A histidine on one helix of Mu-like prophage protein gp16, from Hyphomicrobiales, sits at the heart of this target site, where it meets both the first helix and the tail of an 83-residue minibinder. The structures here are computed, so every effect on binding is a prediction rather than a measurement.

Target: MSHPAMLAKIHIAKKELGLQDAEYRALLQRVGKVASAKDLSEKAAIAVIDEFKRLGWQPRESTRPPAERAETRKIYALWGALHAGPLDRDALRAWVLGRFQVAAPEFLKPLQAREAIEQLKAWQKRLLAERSPR

Starting binder: SLEVPIDEEDLDIFAEFVVLVADYMEFVANRENWSEEEAARFLRNNGRTAREIFRRMRERWGGYSPEELRALGRQLMERLENI

Predicted starting complex, target first:
């Protein structure tokens, strides 16, 4: 049942992308592993919405919080690159909370967001050095 | 029990309203993490969107009786749950 806001976003994205029902159902099965959006976990619903964005869906700007800023998008992209596989938003939120005392990357102040980006880049550099030792 | 006809535009309006409310509640829940400028911008944008949604609701649903409005709300929730 229980993510009305996520279901509402999914409905809006399907319509704005012009997906036919068969295309939409295939996307739910591929990304969310379900036949109906009502059966999506919160994590799977986020993944479905992210897939809509990858396909070109542009959420309406009028009430969007700062979470759609370029720095926030970069933080999510860097986290995903560090942790191959589905984006683990809960782990990212815990990391941000522990380092910056805010609940999510979307709420970092500009200086904090830049610092988070630099820390994630340094982490990525260390991992790449480990995979390609001299 | 009483039912009213609904179409995709009714669901569109309803979905936008659900998102509007959820965005506002998320803003309130995390208010301390927003600068005053960001908060003011959010509230202006959220208010503008709310007025447009309510205009669409009045245009489409303004003539309904209380019983029809109750049925509409129930049916829209059910429709959204089954996408």
């Amino acid at each position: 049942m229980s993510h009305p806001a996520m279901l509402a976003k999914i409905h809006i994205a399907k319509k704005e992308l012009g997906l036919q029902d068969a295309e939409y159902r295939a996307l739910l099965q591929r990304v969310g592993k379900v036949a109906s959006a009502k059966d999506l976990s919160e994590k799977a619903a986020i993944a479905v919405i992210d897939e809509f964005k990858r396909l070109g869906w542009q959420p309406r700007e009028s009430t969007r919080p700062p979470a759609e800023r370029a720095e926030t998008r970069k933080i999510y992209a860097l986290w995903g690159a560090l942790h191959a596989g589905p984006l683990d938003r809960d782990a990212l939120r815990a990391w941000v909370l522990g380092r910056f005392q805010v609940a999510a990357p979307e709420f970092l102040k500009p200086l904090q967001a830049r610092e988070a980006i630099e820390q994630l880049k340094a982490w990525q550099k260390r991992l790449l050095a480990e995979r390609s030792p001299r | 029990s009483l039912e009213v006809p609904i179409d995709e535009e009714d669901l569109d309006i309803f979905a936008e309203f659900v998102v509007l409310v959820a965005d506002y509640m998320e803003f309130v829940a995390n208010r301390e993490n927003w600068s005053e400028e960001e908060a003011a911008r959010f509230l202006r944008n959220n208010g503008r969107t709310a007025r447009e949604i309510f205009r669409r609701m009045r245009e489409r649903w303004g003539g309904y009786s209380p019983e029809e409005l109750r049925a509409l709300g129930r049916q829209l929730m059910e429709r959204l749950e089954n996408i």

That histidine is target His11, contacted by binder Leu11, Asp12, Ala15 and Ile83. Nearby, binder Val18, Val19 and Leu80 gather around target Ala8, while binder Glu16 pairs with target Arg60. Farther along, binder Trp34 and Glu38 rest against a target loop carrying Pro65 and Pro66. We compare each mutant with the working design, the best so far.

## Asp12Gly/Glu32Gly

In the binder's first helix, Asp12 hydrogen-bonds to target His11 and forms a salt bridge with target Lys15; Glu32 has no lasting contact. How would you rate two glycines here?

Result: Neutral, most likely, so we keep the starting design. Gly12 only grazes its old partners, and Gly32 brushes target Arg69. Binder Glu8 and Glu9 gain salt bridges to target Lys14 and Lys15, which may compensate.

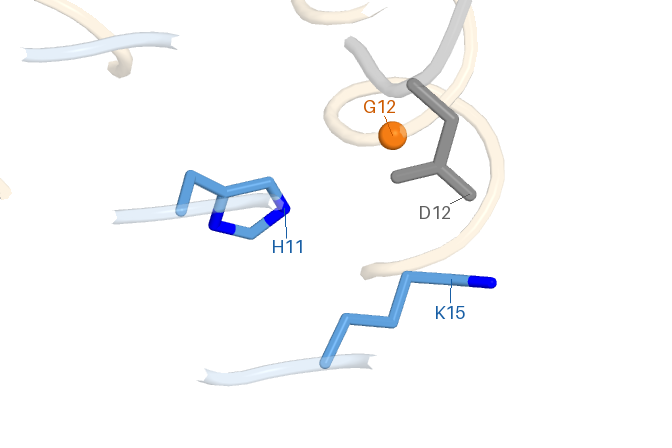
Asp12Gly, with the old side chain in gray, the new residue in orange, and target His11 and Lys15 in blue. Here and below, any dashes link polar atoms that lie close in one sampled model; the description keeps to bonds found in a majority of the models.

## Val19Tyr/Ile83Trp

Binder Val19, in the first helix, lies against target Ala8 and Ile12. The terminal Ile83 nestles among target Leu7, Ile10, His11 and Ala37, its backbone hydrogen-bonding to Tyr24 and Arg25. How does this mutant stack up?

Result: Far behind in predicted binding. No reliable bound arrangement emerges. Aromatic rings may be too bulky for these snug sites, though neither substitution can be blamed alone.

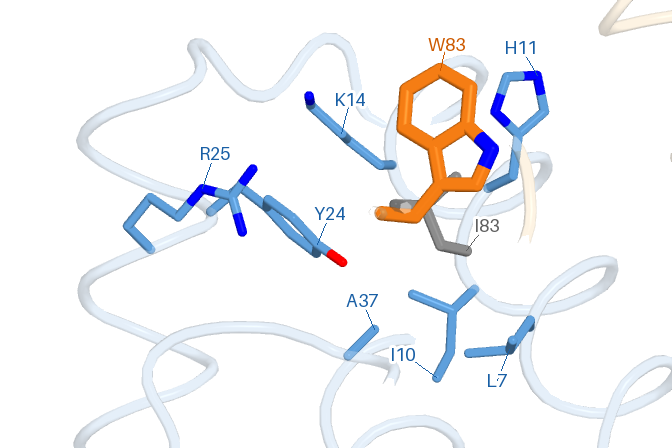
Ile83Trp among target Leu7, Ile10, His11, Tyr24, Arg25 and Ala37.

## Trp34Tyr

Trp34, in a binder loop, leans on target Pro65 and Pro66. Would passing over tyrosine mean missing a better binder?

Result: No, predicted binding is about the same, and tryptophan stays. Tyr34 only skims target Pro66, suggesting that the large ring's packing is dispensable here.

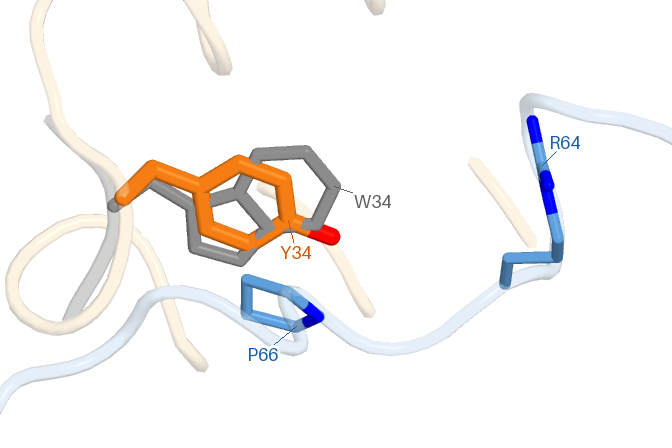
Trp34Tyr near target Arg64 and Pro66, with the old binder overlaid on the new pose.

## Glu81Arg

Glu81, in the binder's third helix, lightly touches target Leu7 and Lys38. What do you expect from reversing its charge?

Result: Likely improved binding, and this becomes the working design. Arg81 touches the same residues just as lightly, while binder Val18 gains packing against target Ala5. The contacts offer no clear explanation, since a positive charge near lysine is hardly an obvious advantage.

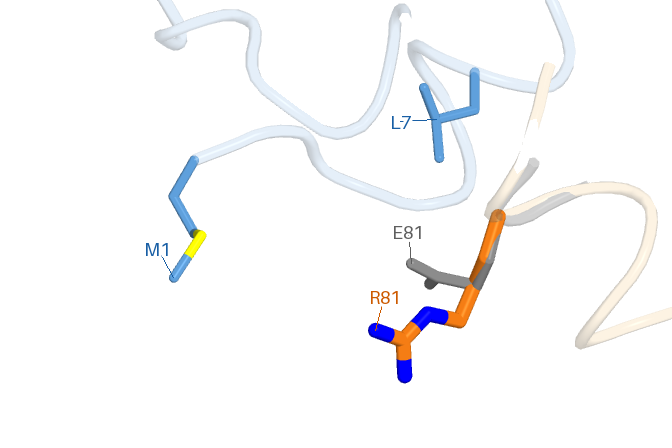
Glu81Arg with target Met1 and Leu7.

## Glu8Thr

Glu8, in the binder's first helix, grazes target His11. With threonine in its place, does the hold on the target tighten or loosen?

Result: Most likely neither, so Glu8 stays. Thr8 has no stable contact, and the binder shifts, bringing its Glu26, Glu38 and Asn45 against target Arg64, Pro65 and Thr63, respectively. New contacts need not add up to a predicted gain.

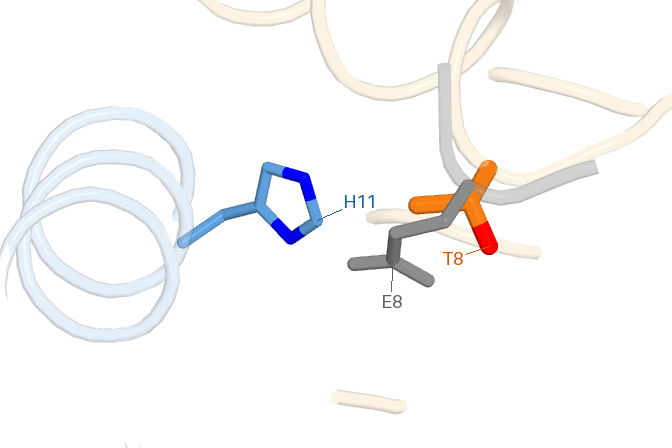
Glu8Thr with target His11.

## Glu38Tyr/Leu80Lys

Glu38, in the binder's second helix, has no persistent contact in the working design. Leu80, in the third, covers target Leu7 and Ala8. How would you rate this pair?

Result: Very harmful, most likely. The binder finds no convincing placement. Putting lysine's charge on a nonpolar patch is a plausible cause, but the tyrosine may contribute.

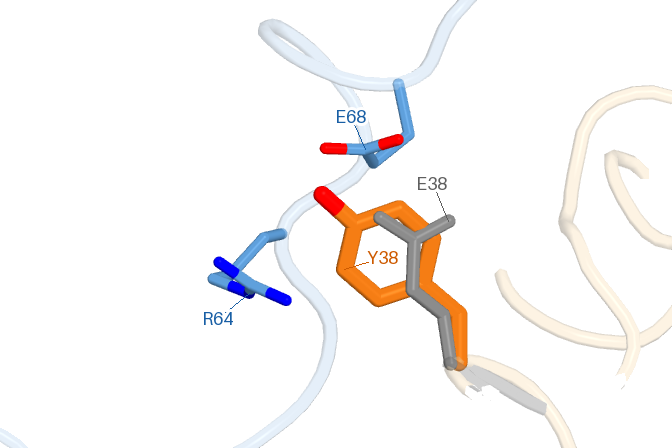
Glu38Tyr near target Arg64 and Glu68, with the mutant overlaid on the earlier design's pose.

## Asn30Trp/Leu80Ile

Asn30, in the binder's first helix, brushes target Arg69, while binder Leu80 sits on target Leu7 and Ala8. Where does this mutant stand against the working design?

Result: Roughly level in predicted binding, and neither substitution is kept. Trp30 finds no steady partner, and Ile80 settles against target Ala8 and His11. Another aliphatic side chain apparently serves this patch.

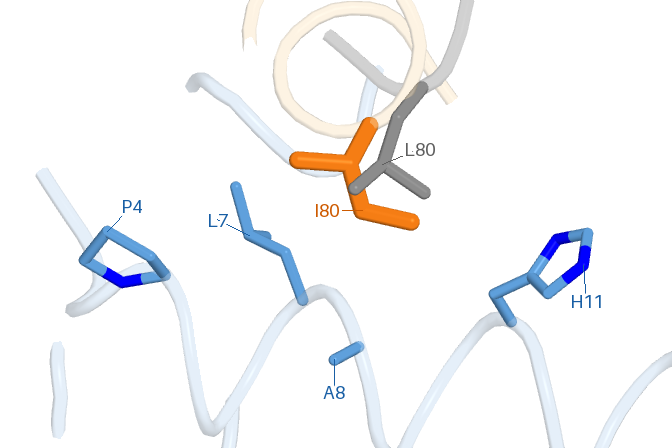
Leu80Ile with target Pro4, Leu7, Ala8 and His11.

## Glu8Arg

Binder Glu8 makes only glancing contact with target His11. Would skipping arginine here cost us a better binder?

Result: No, expected binding is about the same, so glutamate remains. Arg8 holds no contact, and binder Asp12 loses its salt bridge to target Lys15. That bridge may contribute little, as is common for charge pairs exposed to water.

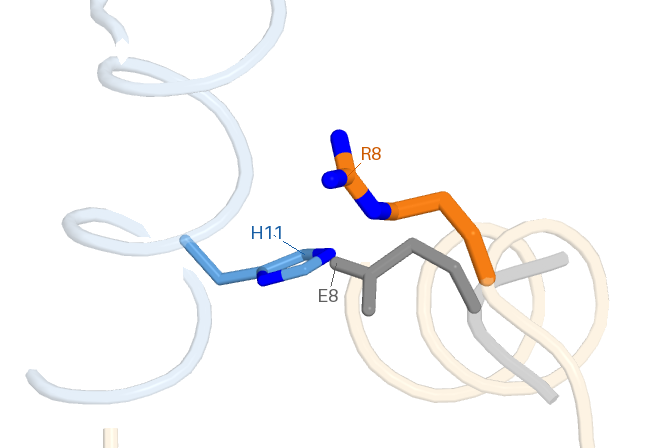
Glu8Arg with target His11.

## Asp23Glu

Asp23, in the binder's first helix, rests on target Thr63. What do you expect from the same charge on a longer side chain?

Result: Likely improved binding, and Glu23 joins Arg81 in the working design. It only brushes target Ser62 and Thr63. Extra reach may let the carboxylate sit more comfortably beside this polar loop, but the contacts do not establish why.

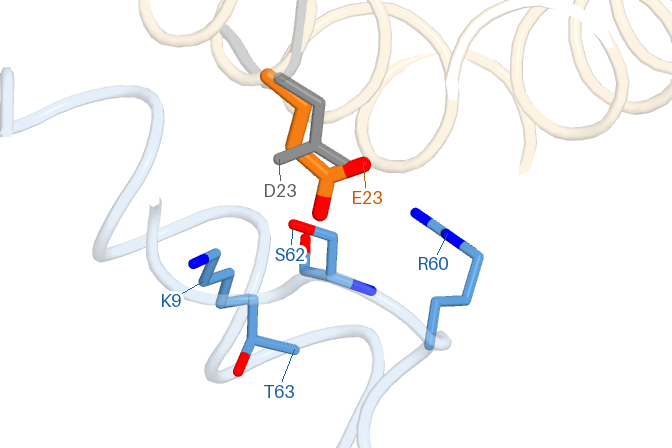
Asp23Glu with target Lys9, Arg60, Ser62 and Thr63.

## Trp34Tyr with Glu23 and Arg81

Binder Trp34 still lies against target Pro65 and Pro66. In this background, does tyrosine strengthen or weaken binding?

Result: Most likely neither, and the working design stands. Tyr34 retains packing against target Pro66, so a smaller ring seems sufficient.

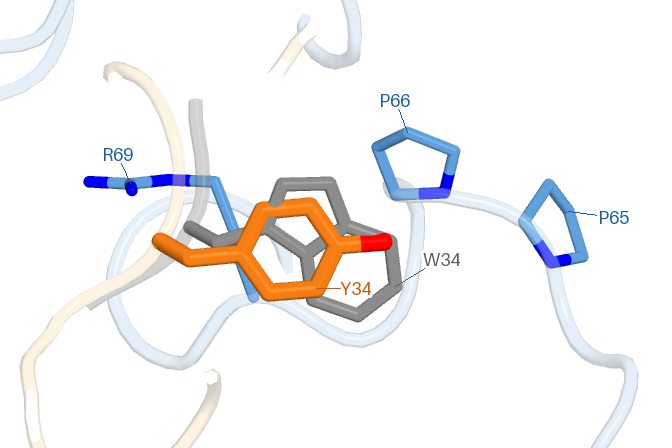
Trp34Tyr near target Pro65, Pro66 and Arg69, with the old binder overlaid on the new pose.

## Phe42Asn

Phe42, in the binder's second helix, just reaches target Ser62. How would you rate exchanging its ring for a small amide?

Result: Harmful, most likely, so this mutant is set aside. Asn42 skims target Ser62 and Thr63 without hydrogen-bonding to them. In this setting, it may give up hydrophobic bulk for nothing in return.

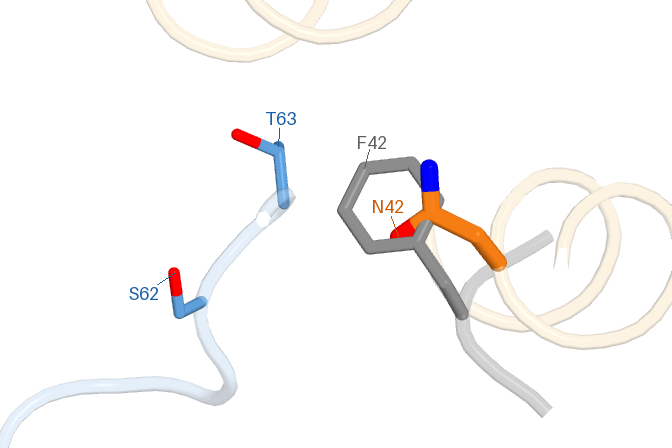
Phe42Asn with target Ser62 and Thr63.

## Arg41Lys

Arg41, also in the binder's second helix, has no regular partner on the target. How does lysine compare?

Result: Roughly level in the prediction, and arginine stays. Lys41 is equally unengaged and keeps the charge, which probably explains the indifference.

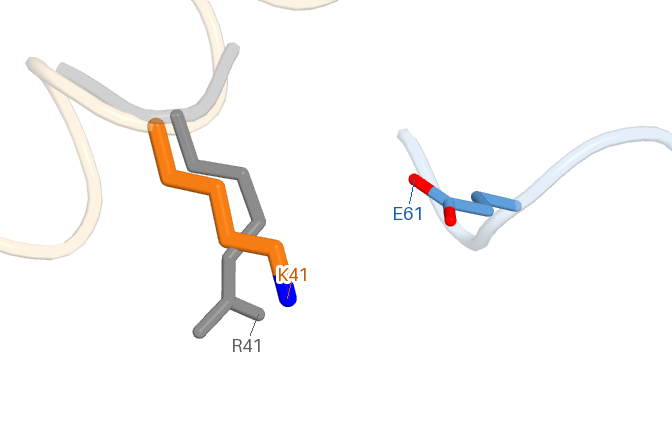
Arg41Lys with target Glu61.

## Asp12Glu

Binder Asp12 hydrogen-bonds to target His11 and both packs and pairs charges with target Lys15. Would leaving out glutamate mean missing a better binder?

Result: No, predicted binding falls sharply. Glu12 merely grazes target His11, and the binder shifts: its Ala15, Asn33 and Trp34 lose their packing against target His11, Arg69 and Pro66, respectively. Since the mutant carrying glycine here is tolerated, the trouble is probably accommodating extra length more than losing aspartate's bonds.

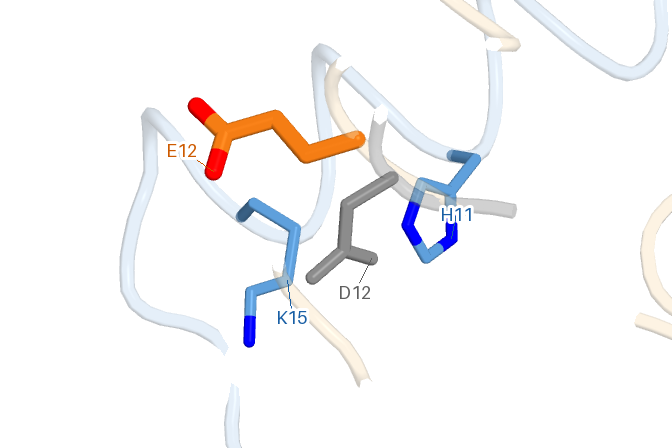
Asp12Glu with target His11 and Lys15.

## Trp34Tyr/Arg58Gly

Binder Trp34 rests on target Pro65 and Pro66, while Arg58, in the binder's second helix, makes no lasting contact. What outcome do you expect?

Result: Likely impaired binding. Tyr34 keeps target Pro66, Gly58 remains unengaged, and binder Asn33 loses its packing against target Arg69. Tyrosine alone is predicted to be neutral, so suspicion falls on glycine, which may loosen the helix, or on the combination.

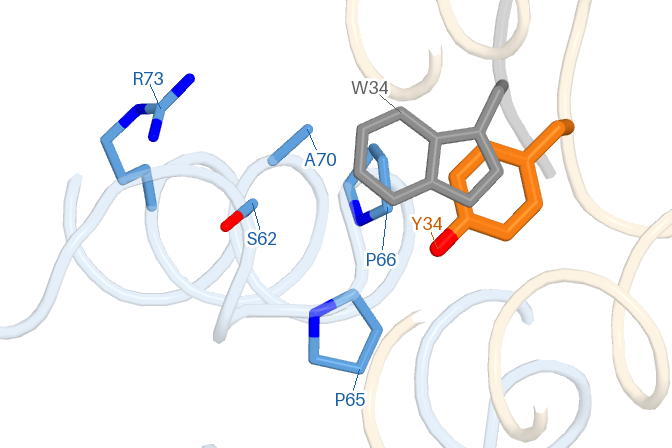
Trp34Tyr with target Ser62, Pro65, Pro66, Ala70 and Arg73.

## Trp34Tyr/Arg81Glu

Binder Trp34 covers the target's proline pair, and binder Arg81 lightly touches target Leu7, Ser36 and Lys38. Does binding get worse or better with tyrosine and the original glutamate?

Result: Worse, most likely. Tyr34 only brushes target Arg69, which loses its packing with binder Asn33, and Glu81 makes only faint contacts. The decline fits the earlier predicted advantage of Arg81, which we keep.

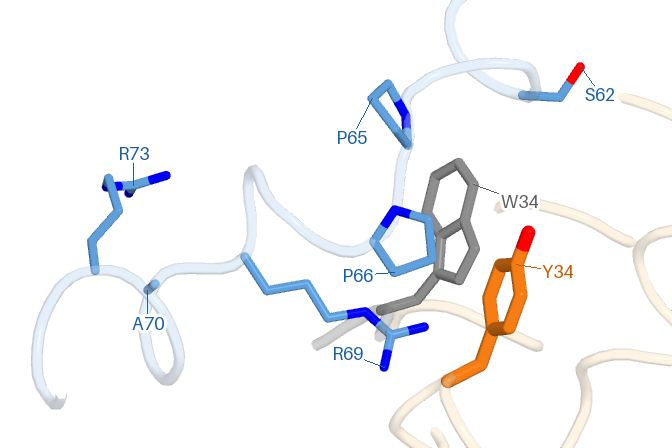
Trp34Tyr with target residues including Pro65, Pro66 and Arg69.

## Trp34Tyr/Pro66Leu

The binder's own Pro66, in its third helix, has no stable target contact, while its Trp34 meets the target's proline pair. How would you rate replacing both?

Result: Neutral, most likely, and the pair is not kept. Neither new residue holds a contact, and binder Asn82 loses its hydrogen bond to target Lys38. That bond appears expendable.

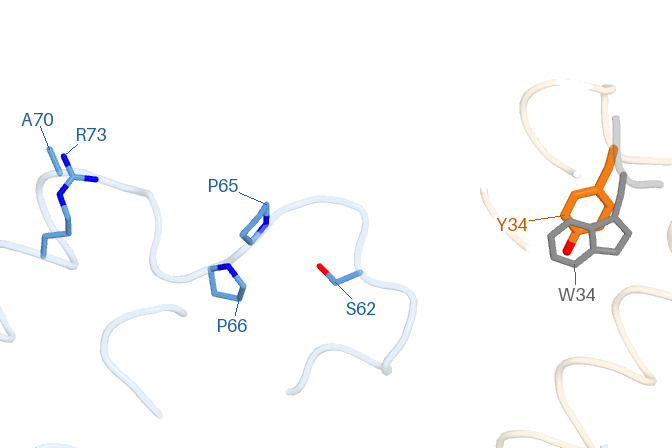
Trp34Tyr with target Ser62, Pro65, Pro66, Ala70 and Arg73.

## Trp34Phe

Binder Trp34 presents a fused ring system to target Pro65 and Pro66. How does a plain phenyl ring measure up?

Result: Roughly level in predicted binding, so the working design is unchanged. Phe34 makes no sustained contact, and binder Asn33 slips off target Arg69. Proline packing by itself again seems to count for little.

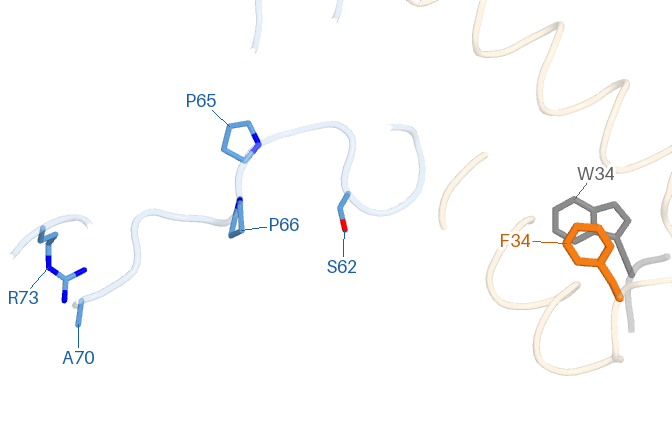
Trp34Phe with target Ser62, Pro65, Pro66, Ala70 and Arg73.

## Trp34Tyr/Phe42Asn

Binder Trp34 lies on target Pro65 and Pro66, and binder Phe42 grazes target Ser62. Would passing over this pair mean missing a better binder?

Result: Yes, it is predicted to bind better, and both substitutions are kept. Tyr34 covers both prolines, Asn42 rests on target Thr63, and each hydrogen-bonds to the backbone of target Arg64. Binder Glu23 and Asn46 also gain hydrogen bonds to target Ser62.

Separately, on the same background, tyrosine is predicted to be neutral and asparagine harmful, so the gain belongs to the combination. Two smaller, more polar side chains may let the target loop settle where its backbone can be bonded.

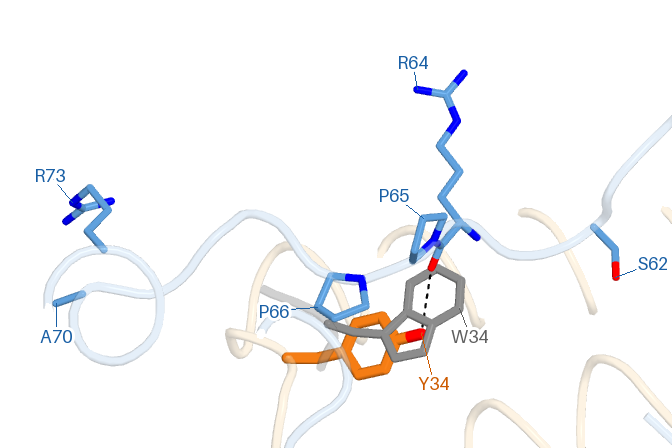
Trp34Tyr with target residues including Ser62, Arg64, Pro65 and Pro66.

## What this target wants

The best design carries Asp23Glu/Trp34Tyr/Phe42Asn/Glu81Arg and is predicted to bind far better than the start.

Final binder: SLEVPIDEEDLDIFAEFVVLVAEYMEFVANRENYSEEEAARNLRNNGRTAREIFRRMRERWGGYSPEELRALGRQLMERLRNI

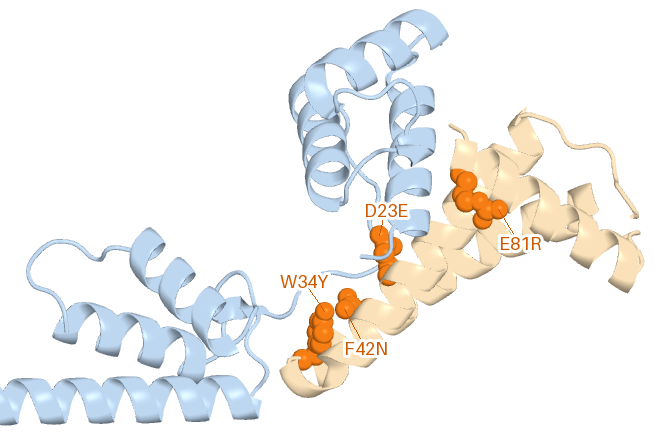
The final complex, with the target pale blue, the binder pale orange, and side chains that differ from the start as orange spheres.

Against the target helix bearing Leu7, Ala8, His11 and Ile12, the predictions favor aliphatic side chains: binder Leu11, Ala15, Val18, Val19, Ile83, and leucine or isoleucine at 80. Beside these, they favor a short residue at binder position 12 and arginine at 81, with Glu16 retaining its salt bridge to target Arg60.

Along the target loop from Ser62 to Pro66, they favor hydrogen-bonding partners: binder Glu23 and Asn46 for target Ser62, and binder Tyr34 and Asn42 together for the backbone of target Arg64.

In the binder, the predictions argue against glutamate at 12 and against Asn42 without Tyr34. More tentatively, since the evidence comes from paired substitutions, they discourage bulky aromatics at 19 and 83, lysine at 80, and glycine within the helix at 58.